Researcher: The target is a gamma-glutamylcyclotransferase family protein from Ditrysia, possibly just one domain of it. The site is mostly helical, with some loop residues, and the binder is a 65-residue, two-helix minibinder.

Target sequence: MIHLTVRPLSYIRQSKVKYFSEMTHKVFVYGTLKRNEPNHHWLTAPENGYGKFIAEGRTRTKYPLIIATKYNIPFLIYSPGQGNNVRGEIYEVDNIMLSKLDILEDHPNYYIREIDDIEVEKTDTNDVETVKCWVYFLKSFKQELLSRPQMDNYSSGGSHGLPYMESNNESTLEDLDDITRK

Starting binder: SNEEEIDKLLDILMALEKILEIVLKMLRQVPPKDKEKRKILKKMADDIIRKMQKIYKKIRELMEQ

Backbone model:
């Protein structure tokens, strides 16, 4: 016997609120969005949505992390098995914040986000926990980028010799033609 | 009532999310060289996001009363 029920308005209201509040994602950031880096405020600004620091971590797969463009922007190259296990930070974000990050990273035109495994060391244990996170990669890239110095940790202060150069806002990704394969 | 206002705000929020999806789809279809159109669409998306956040905050405040 199948029972047909009409859901009350309060249930529908709660489902809509749950959709907006409980659809969260884990995002791994390795560049200017990290704490104490120039663009971190995007993750903390309430007008952009919900964002919460979860943990520091490393990519399980090795990737090249390089600096490119005249603005000295960090790029994580989708060339698995090359480079380093890249250090970064995991954030829990809502759908609104994820949309904002996609706009900032110009997904999917230049950066492509993929789910990837991020390893987090447990405090006071020997265990490593794996967390599945969205990660933004440069997938269509000129091969000469792989000859640049590859690092395991980004700093805007330029310990790698290439300090971050603030652009005039939205134009930061406009010069990607110099680094992307057509 | 608060319940009626919450329902109206949720309807607006759902509509804005649909509009945001359309704007983001348009943005993904604009050639990278058309920087002016991309700038306009990014601003539209940002404005929608800000409106959605204000509405969501209001809904949470009303639910706490």
């Amino acid at each position: 016997m199948i029972h047909l029920t009409v859901r009350p308005l309060s249930y529908i209201r709660q489902s809509k609120v749950k959709y907006f509040s409980e659809m969260t994602h884990k995002v791994f950031v390795y560049g200017t969005l990290k704490r104490n880096e120039p663009n971190h405020h995007w993750l903390t600004a309430p007008e952009n949505g919900y964002g919460k620091f979860i943990a520091e971590g490393r990519t399980r797969t090795k990737y090249p992390l390089i600096i490119a463009t005249k603005y000295n922007i960090p790029f994580l190259i989708y060339s698995p098995g090359q480079g380093n296990n890249v250090r970064g930070e995991i954030y829990e974000v809502d759908n609104i914040m994820l949309s904002k990050l996609d706009i900032l990273e110009d997904h999917p035109n230049y950066y492509i986000r993929e789910i990837d495994d991020i390893e987090v060391e447990k405090t006071d244990t020997n265990d490593v926990e794996t967390v599945k996170c969205w990660v933004y990669f440069l997938k269509s890239f000129k091969q000469e980028l792989l000859s640049r110095p590859q690092m395991d940790n980004y700093s805007s202060g330029g310990s790698h010799g290439l300090p971050y150069m603030e652009s005039n806002n939205e134009s930061t990704l406009e010069d990607l033609d110099d680094i992307t394969r057509k | 009532s608060n319940e009626e206002e919450i329902d109206k705000l949720l309807d607006i929020l759902m509509a804005l999310e649909k509009i945001l999806e359309i704007v983001l789809k348009m943005l993904r279809q604009v050639p990278p060289k058309d920087k002016e159109k991309r700038k306009i669409l990014k601003k539209m998306a940002d404005d929608i996001i800000r409106k959605m956040q204000k509405i969501y905050k209001k809904i949470r405040e009303l639910m706490e009363q």

Modeller: Every structure and binding effect here is computed; none is measured. Each design is compared with the parent sequence, the best so far.

Researcher: Binder Arg38, in helix 2, forms a salt bridge with target Asp106. Does p.Arg38Lys leave binding intact?

Modeller: Yes, predicted binding is essentially untouched, so the parent sequence stays. Lysine keeps the bridge and adds contact with target Leu173. Either positive side chain seems adequate.

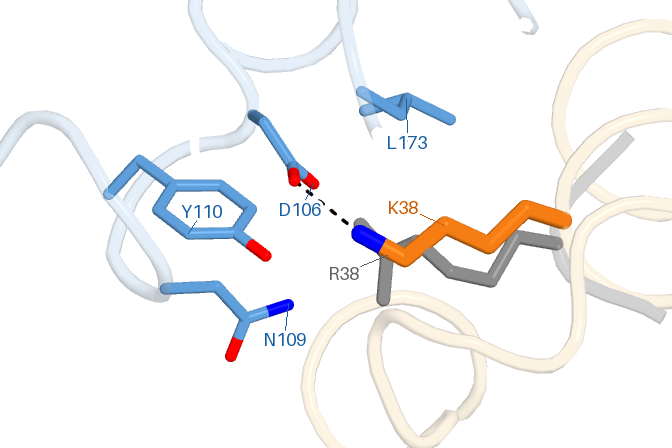
Binder p.Arg38Lys near target Asp106 and Leu173, with the old side chain gray, the new one orange and target residues blue. The close-ups each come from a single predicted structure, whose polar contacts are dashed; a bond that most other predictions lack is treated as absent in the text.

Researcher: Binder Leu24, in helix 1, rests on target Ile103, while Arg60 has no steady partner. Does p.Leu24Arg/p.Arg60Leu improve or worsen binding?

Modeller: It improves predicted binding, and both mutations carry forward. Arg24 still meets target Ile103 and bridges to Asp102, despite the like charge of nearby Arg113. Leu60 only grazes target Val17. The bridge may help, but neither mutation is tested alone.

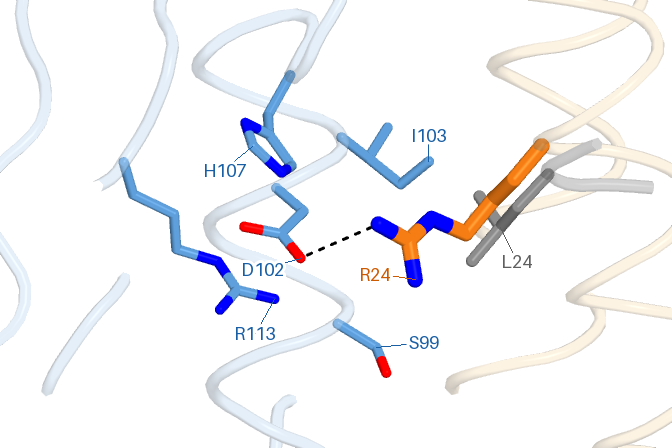
Binder p.Leu24Arg near target Asp102, Ile103 and Arg113.

Researcher: In helix 2, binder Lys35 pairs with target Glu174, and Asp46 with target Lys100. Does p.Lys35Arg/p.Asp46Phe give better affinity than the parent sequence?

Modeller: Yes, better predicted affinity, and both are kept. Arg35 preserves its salt bridge, while Phe46 trades one for packing against target Lys100 and Ile103. Their hydrocarbon portions could suit a ring, though either mutation might be responsible.

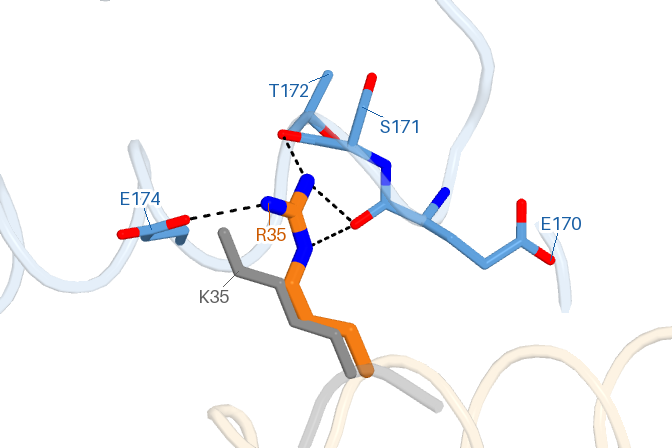
Binder p.Lys35Arg near target Glu170 and Glu174.

Researcher: Binder Asp11, in helix 1, bridges to target Lys16. Should p.Asp11Asn bind worse than the parent sequence?

Modeller: No, it should bind about the same, so Asp11 stays. Asparagine hydrogen-bonds to that lysine, suggesting a neutral polar contact suffices.

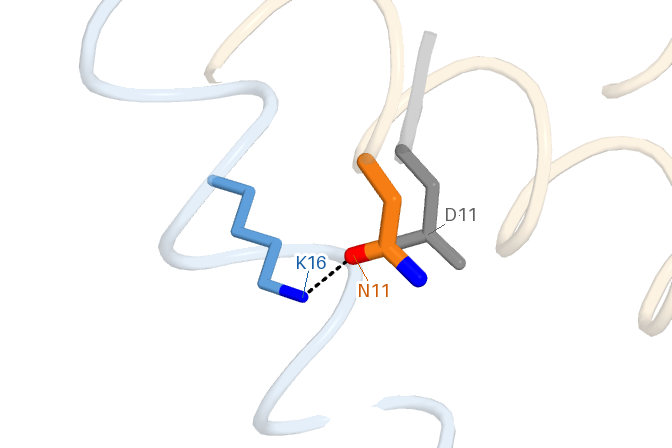
Binder p.Asp11Asn beside target Lys16.

Researcher: Binder Phe46 lies against target Lys100 and Ile103. Does p.Phe46Asn weaken or strengthen the association?

Modeller: It is predicted to do neither, and Phe46 remains. Asparagine hydrogen-bonds to target Lys100, perhaps offsetting the lost packing. The ring therefore looks dispensable.

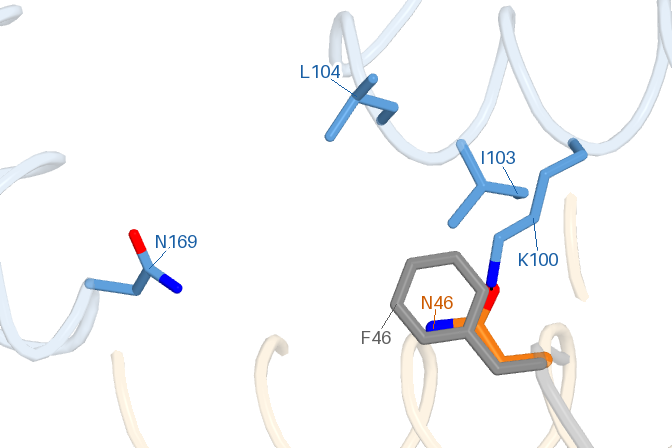
Binder p.Phe46Asn near target Lys100, Ile103 and Leu104.

Researcher: Binder Asp7 bridges to target Arg13, and Lys42 brushes target Ile103, Asn169, Glu170 and Leu173. What happens with p.Asp7Asn/p.Lys42Phe?

Modeller: Predicted binding gets much weaker, and the pair is dropped. No reliable bound arrangement emerges, so new contacts are unknown. Losing either charge, or adding a bulky ring, could be the cause.

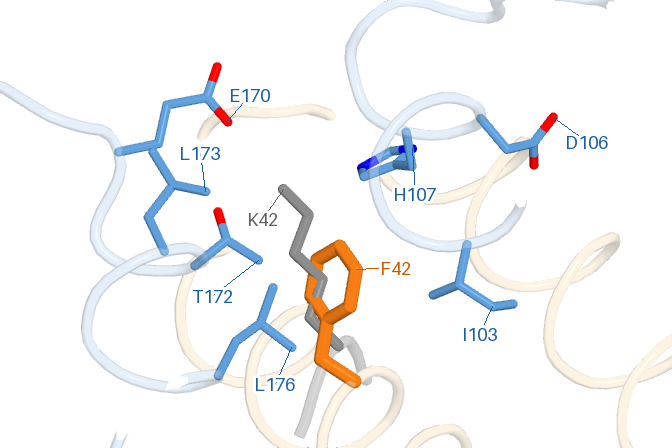
Binder p.Lys42Phe near target Ile103, Asp106, Glu170 and Leu173.

Researcher: Binder Asp11 pairs with target Lys16, loop residue Lys33 grazes target Asp177, and Ala45, in helix 2, sits against target Ile103. Does p.Asp11Gln/p.Lys33Ser/p.Ala45Ile leave binding intact?

Modeller: No, it severely impairs predicted binding and is discarded. The binder's placement becomes uncertain. Branched isoleucine may crowd a space that fits alanine, but the three mutations cannot be separated.

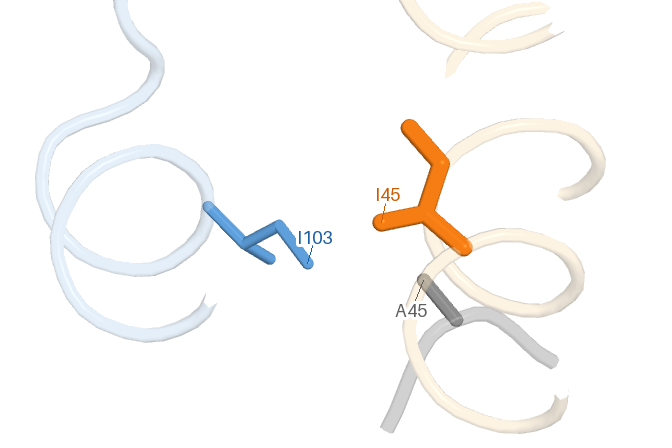
Binder p.Ala45Ile beside target Ile103.

Researcher: Binder Leu20 lightly touches target Ser99. Binder Gln53, in helix 2, hydrogen-bonds to the backbone of target Pro46 and contacts Glu47, Gly49 and Ile96. Does p.Leu20His/p.Gln53Tyr improve or worsen binding?

Modeller: It greatly worsens predicted binding, so the parent sequence stands. With no trustworthy complex, I can only suggest that tyrosine is too large or that histidine disturbs the binder's own packing.

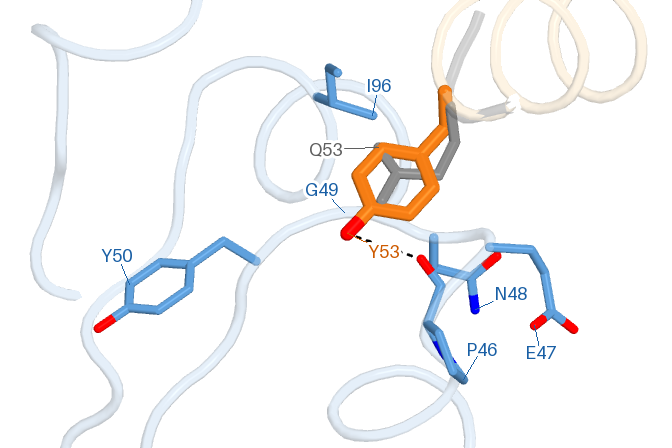
Binder p.Gln53Tyr near target Pro46, Glu47, Gly49 and Ile96.

Researcher: Binder Pro32, in the loop, contacts target Asp177, and Ala45 meets target Ile103. Does p.Pro32Ile/p.Ala45Asn give better affinity?

Modeller: No, far poorer predicted affinity, without a dependable binding position, and neither is kept. Enlarging Ala45 again accompanies a large loss, although replacing the rigid proline could also matter.

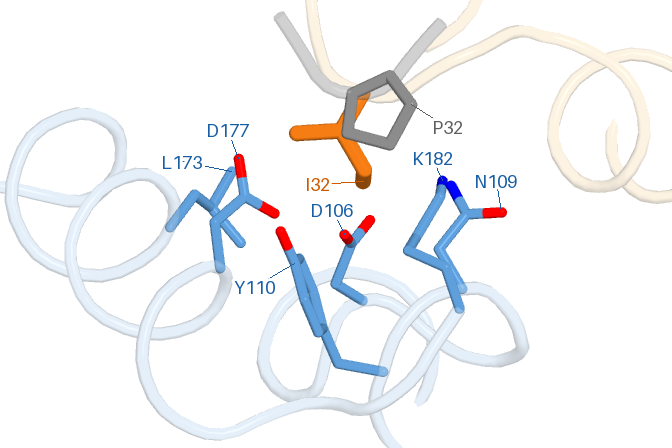
Binder p.Pro32Ile near target Tyr110 and Asp177.

Researcher: Binder Glu17, in helix 1, packs and hydrogen-bonds with target Tyr19, and Gln53 bonds to target Pro46. Should p.Glu17Gln/p.Gln53Ile bind worse?

Modeller: Yes, it should bind worse, so it is set aside. Gln17 still touches target Tyr19, and Ile53 meets target Glu47, Asn48 and Ile96. Both hydrogen bonds vanish, as does binder Ala45's contact with target Ile103. Lost bonds or a shifted fit may explain it.

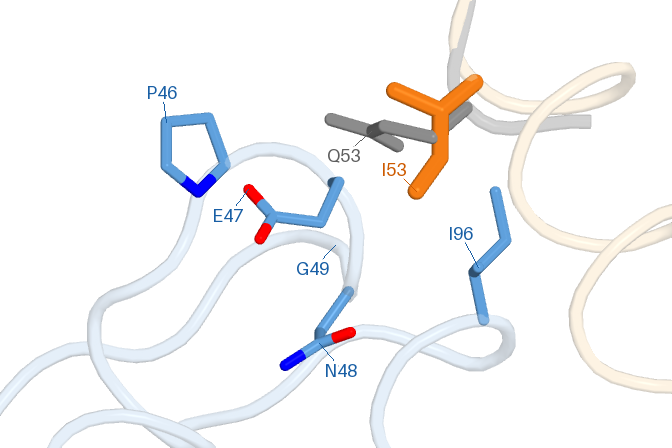
Binder p.Gln53Ile near target Glu47, Asn48 and Ile96.

Researcher: Binder Glu3 skims target Arg7 and Arg13, and Lys39 rests on target Glu170. Does p.Glu3Arg/p.Lys39His weaken or strengthen the association?

Modeller: It weakens the modelled association and is not retained. Arg3 just reaches target Val6, His39 has no steady partner, and helix 1 loses some packing on target Arg13 and Phe20. Both mutations plausibly reduce charge complementarity.

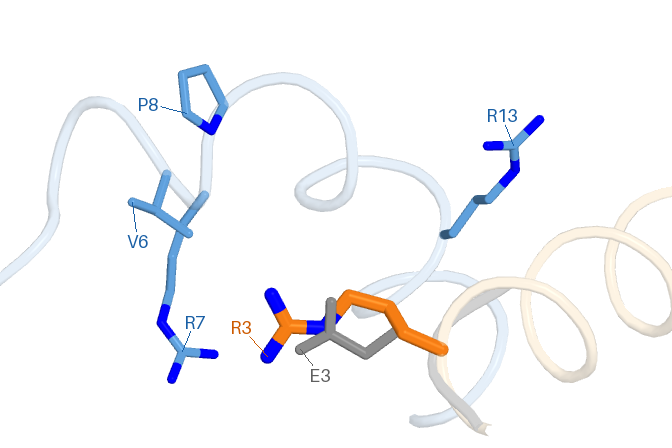
Binder p.Glu3Arg near target Val6, Arg7 and Arg13.

Researcher: Binder Leu27, late in helix 1, makes slight contact with target Ile103 and Asn109. What happens with p.Leu27Phe?

Modeller: Predicted binding gets weaker, so Leu27 stays. The ring presses against target Asp106, whose charged carboxylate is probably a poor neighbour for it.

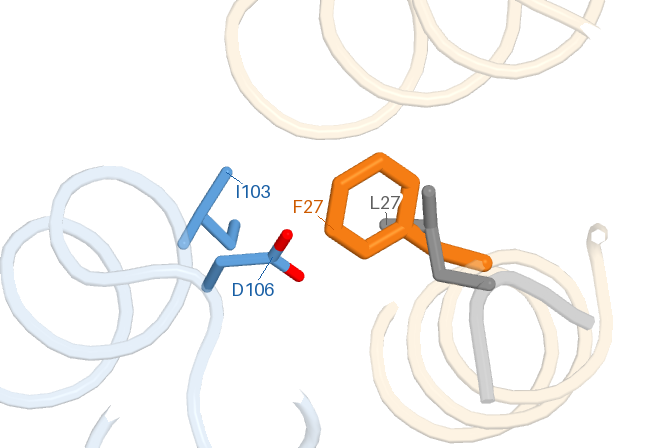
Binder p.Leu27Phe near target Ile103 and Asp106.

Researcher: Binder Gln53 bonds to target Pro46 and touches Glu47, Gly49 and Ile96. Does p.Gln53Ala leave binding intact?

Modeller: Yes, and it improves predicted binding, giving a new parent sequence. Alanine keeps only the target Glu47 contact, but binder Ile49 now reaches target Asn48, and Met52 reaches target Ile96. A small residue may let the helix settle closer, consistent with the tyrosine and isoleucine designs. The hydrogen bond appears unnecessary.

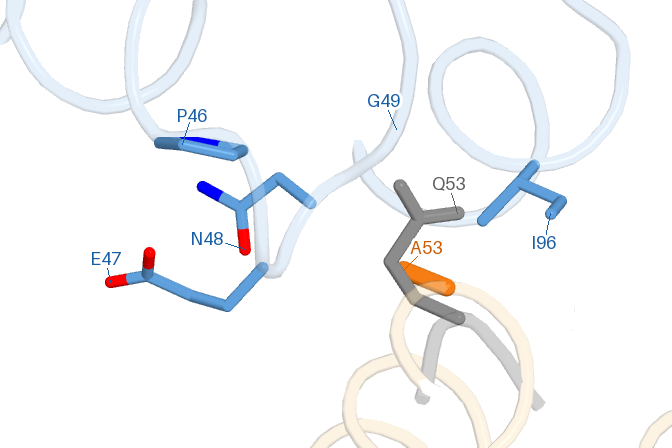
Binder p.Gln53Ala near target Pro46, Glu47, Asn48 and Ile96.

Researcher: Binder Asp7 pairs with target Arg13, and Arg28, late in helix 1, lies on target Pro108. Does p.Asp7Ser/p.Arg28Lys improve or worsen binding?

Modeller: Neither; the prediction looks neutral, and the parent sequence stays. Lys28 retains the packing, while Ser7 loses the bridge and grazes target Lys16. That bridge seems expendable, casting more suspicion on Phe42 in the earlier pair.

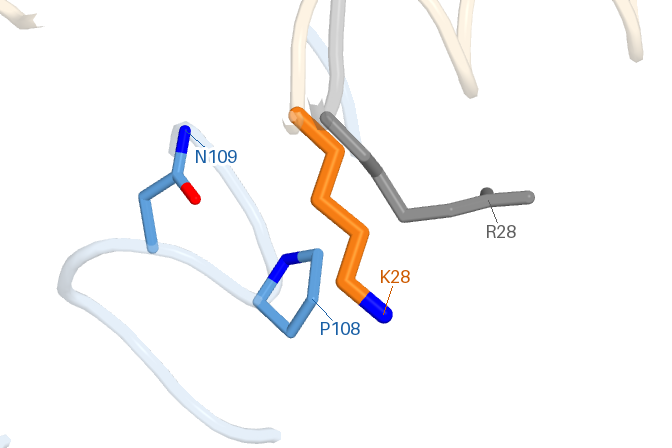
Binder p.Arg28Lys near target Pro108 and Asn109.

Researcher: Binder Ala45 now only brushes target Ile103, and Ala53 contacts target Glu47. Does p.Ala45Arg/p.Ala53Asn give better affinity?

Modeller: No, much poorer predicted affinity, so both alanines remain. No convincing complex forms in the prediction. Crowding at either position would fit the earlier designs.

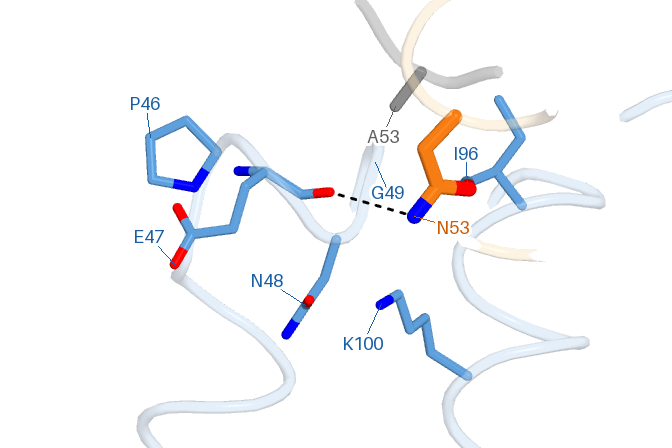
Binder p.Ala53Asn near target Glu47, Asn48 and Ile96.

Researcher: Binder Leu27 grazes target Asn109, and Lys33 grazes target Asp177. Should p.Leu27Glu/p.Lys33His bind worse?

Modeller: Yes, it is expected to bind worse and is dropped. Glu27 brings negative charge near target Asp106, His33 finds no steady partner, and binder Arg24 loses its bridge to target Asp102. Repulsion may contribute, and Asp106 again looks an awkward neighbour for leucine's replacement.

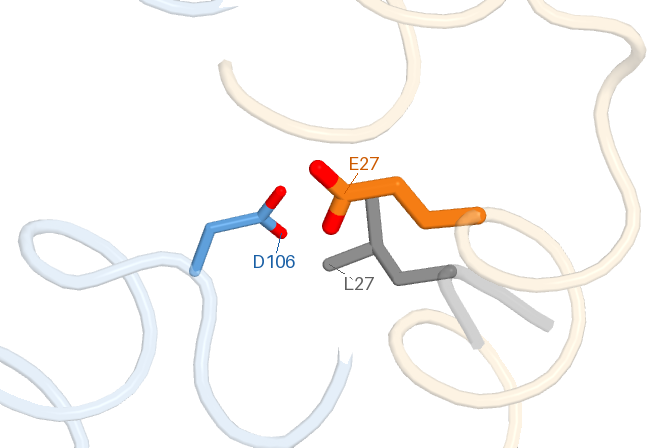
Binder p.Leu27Glu beside target Asp106.

Researcher: Binder Glu3 skims target Arg13, Arg28 rests on target Pro108, and Ile40 has no steady target contact. Does p.Glu3Asp/p.Arg28Glu/p.Ile40Ala weaken or strengthen the association?

Modeller: It strengthens the predicted association, and all three carry forward. Asp3 bridges to target Arg13. Glu28 keeps the proline contact and gains a backbone hydrogen bond with target Asn109, while Ala40 still lacks a partner. Either new interaction could help, but neither is isolated.

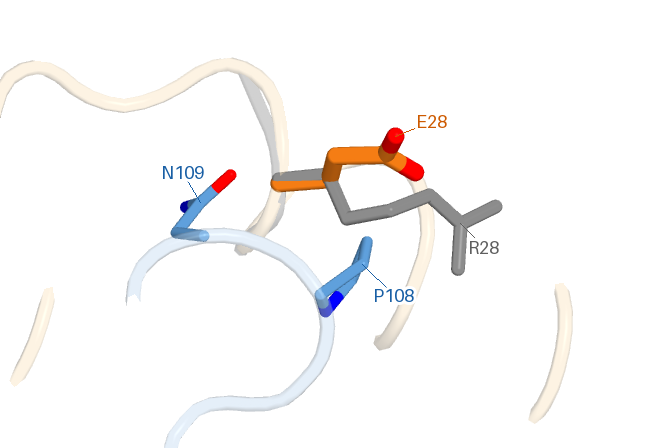
Binder p.Arg28Glu near target Pro108 and Asn109.

Researcher: Binder Leu13, in helix 1, contacts target Phe20, and Pro32 contacts target Tyr110. What happens with p.Leu13Phe/p.Pro32Leu?

Modeller: Predicted binding improves, and both are kept. Phe13 spans target Phe20 and Ile96, while Leu32 reaches target Asp106, Asn109, Tyr110 and Leu176. Binder Tyr56 also gains contact with target Ile96, though Asp7 loses its bridge. Broader hydrophobic packing probably helps, with each mutation's share unknown.

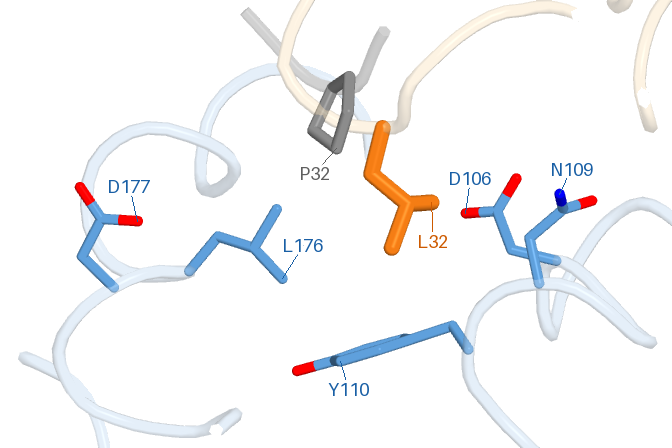
Binder p.Pro32Leu near target Asp106, Asn109, Tyr110 and Leu176.

Researcher: Which design is best overall?

Modeller: That one. It is predicted to bind far better than the starting binder, with a confidently modelled interface.

Final sequence: SNDEEIDKLLDIFMALEKILEIVRKMLEQVPLKDREKRKALKKMAFDIIRKMAKIYKKILELMEQ

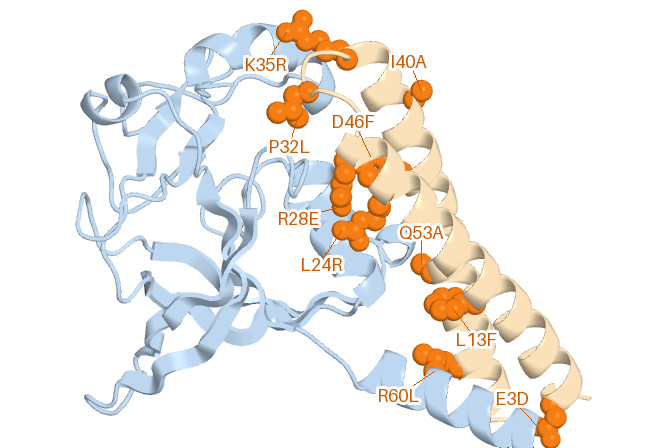
The final complex, with the target pale blue, the binder pale orange and side chains that differ from the start as orange spheres.

Researcher: What does this target want from a binder?

Modeller: The predictions favor hydrophobic packing flanked by complementary charges. Binder Leu10, Phe13 and Tyr56 cover the target's Val17, Phe20 and Ile96 patch. Binder Phe46 and Ile49 lie along the target helix bearing Lys100, although asparagine also serves at 46. Binder Leu32 packs against target Tyr110 and Leu176, and Glu28 against Pro108.

Positive binder side chains suit the target's acids: Arg24 at Asp102, Arg38 and Lys42 at Asp106, Lys33 at Asp177 and Arg35 near Glu174. The acids at binder positions 7 and 11 look less essential.

The predictions also favor alanine at binder positions 45 and 53 and leucine at 27. They argue against enlarging those alanines, putting a ring at 27 or 42, or placing an acid beside target Asp106, though most of these warnings rest on combined mutations.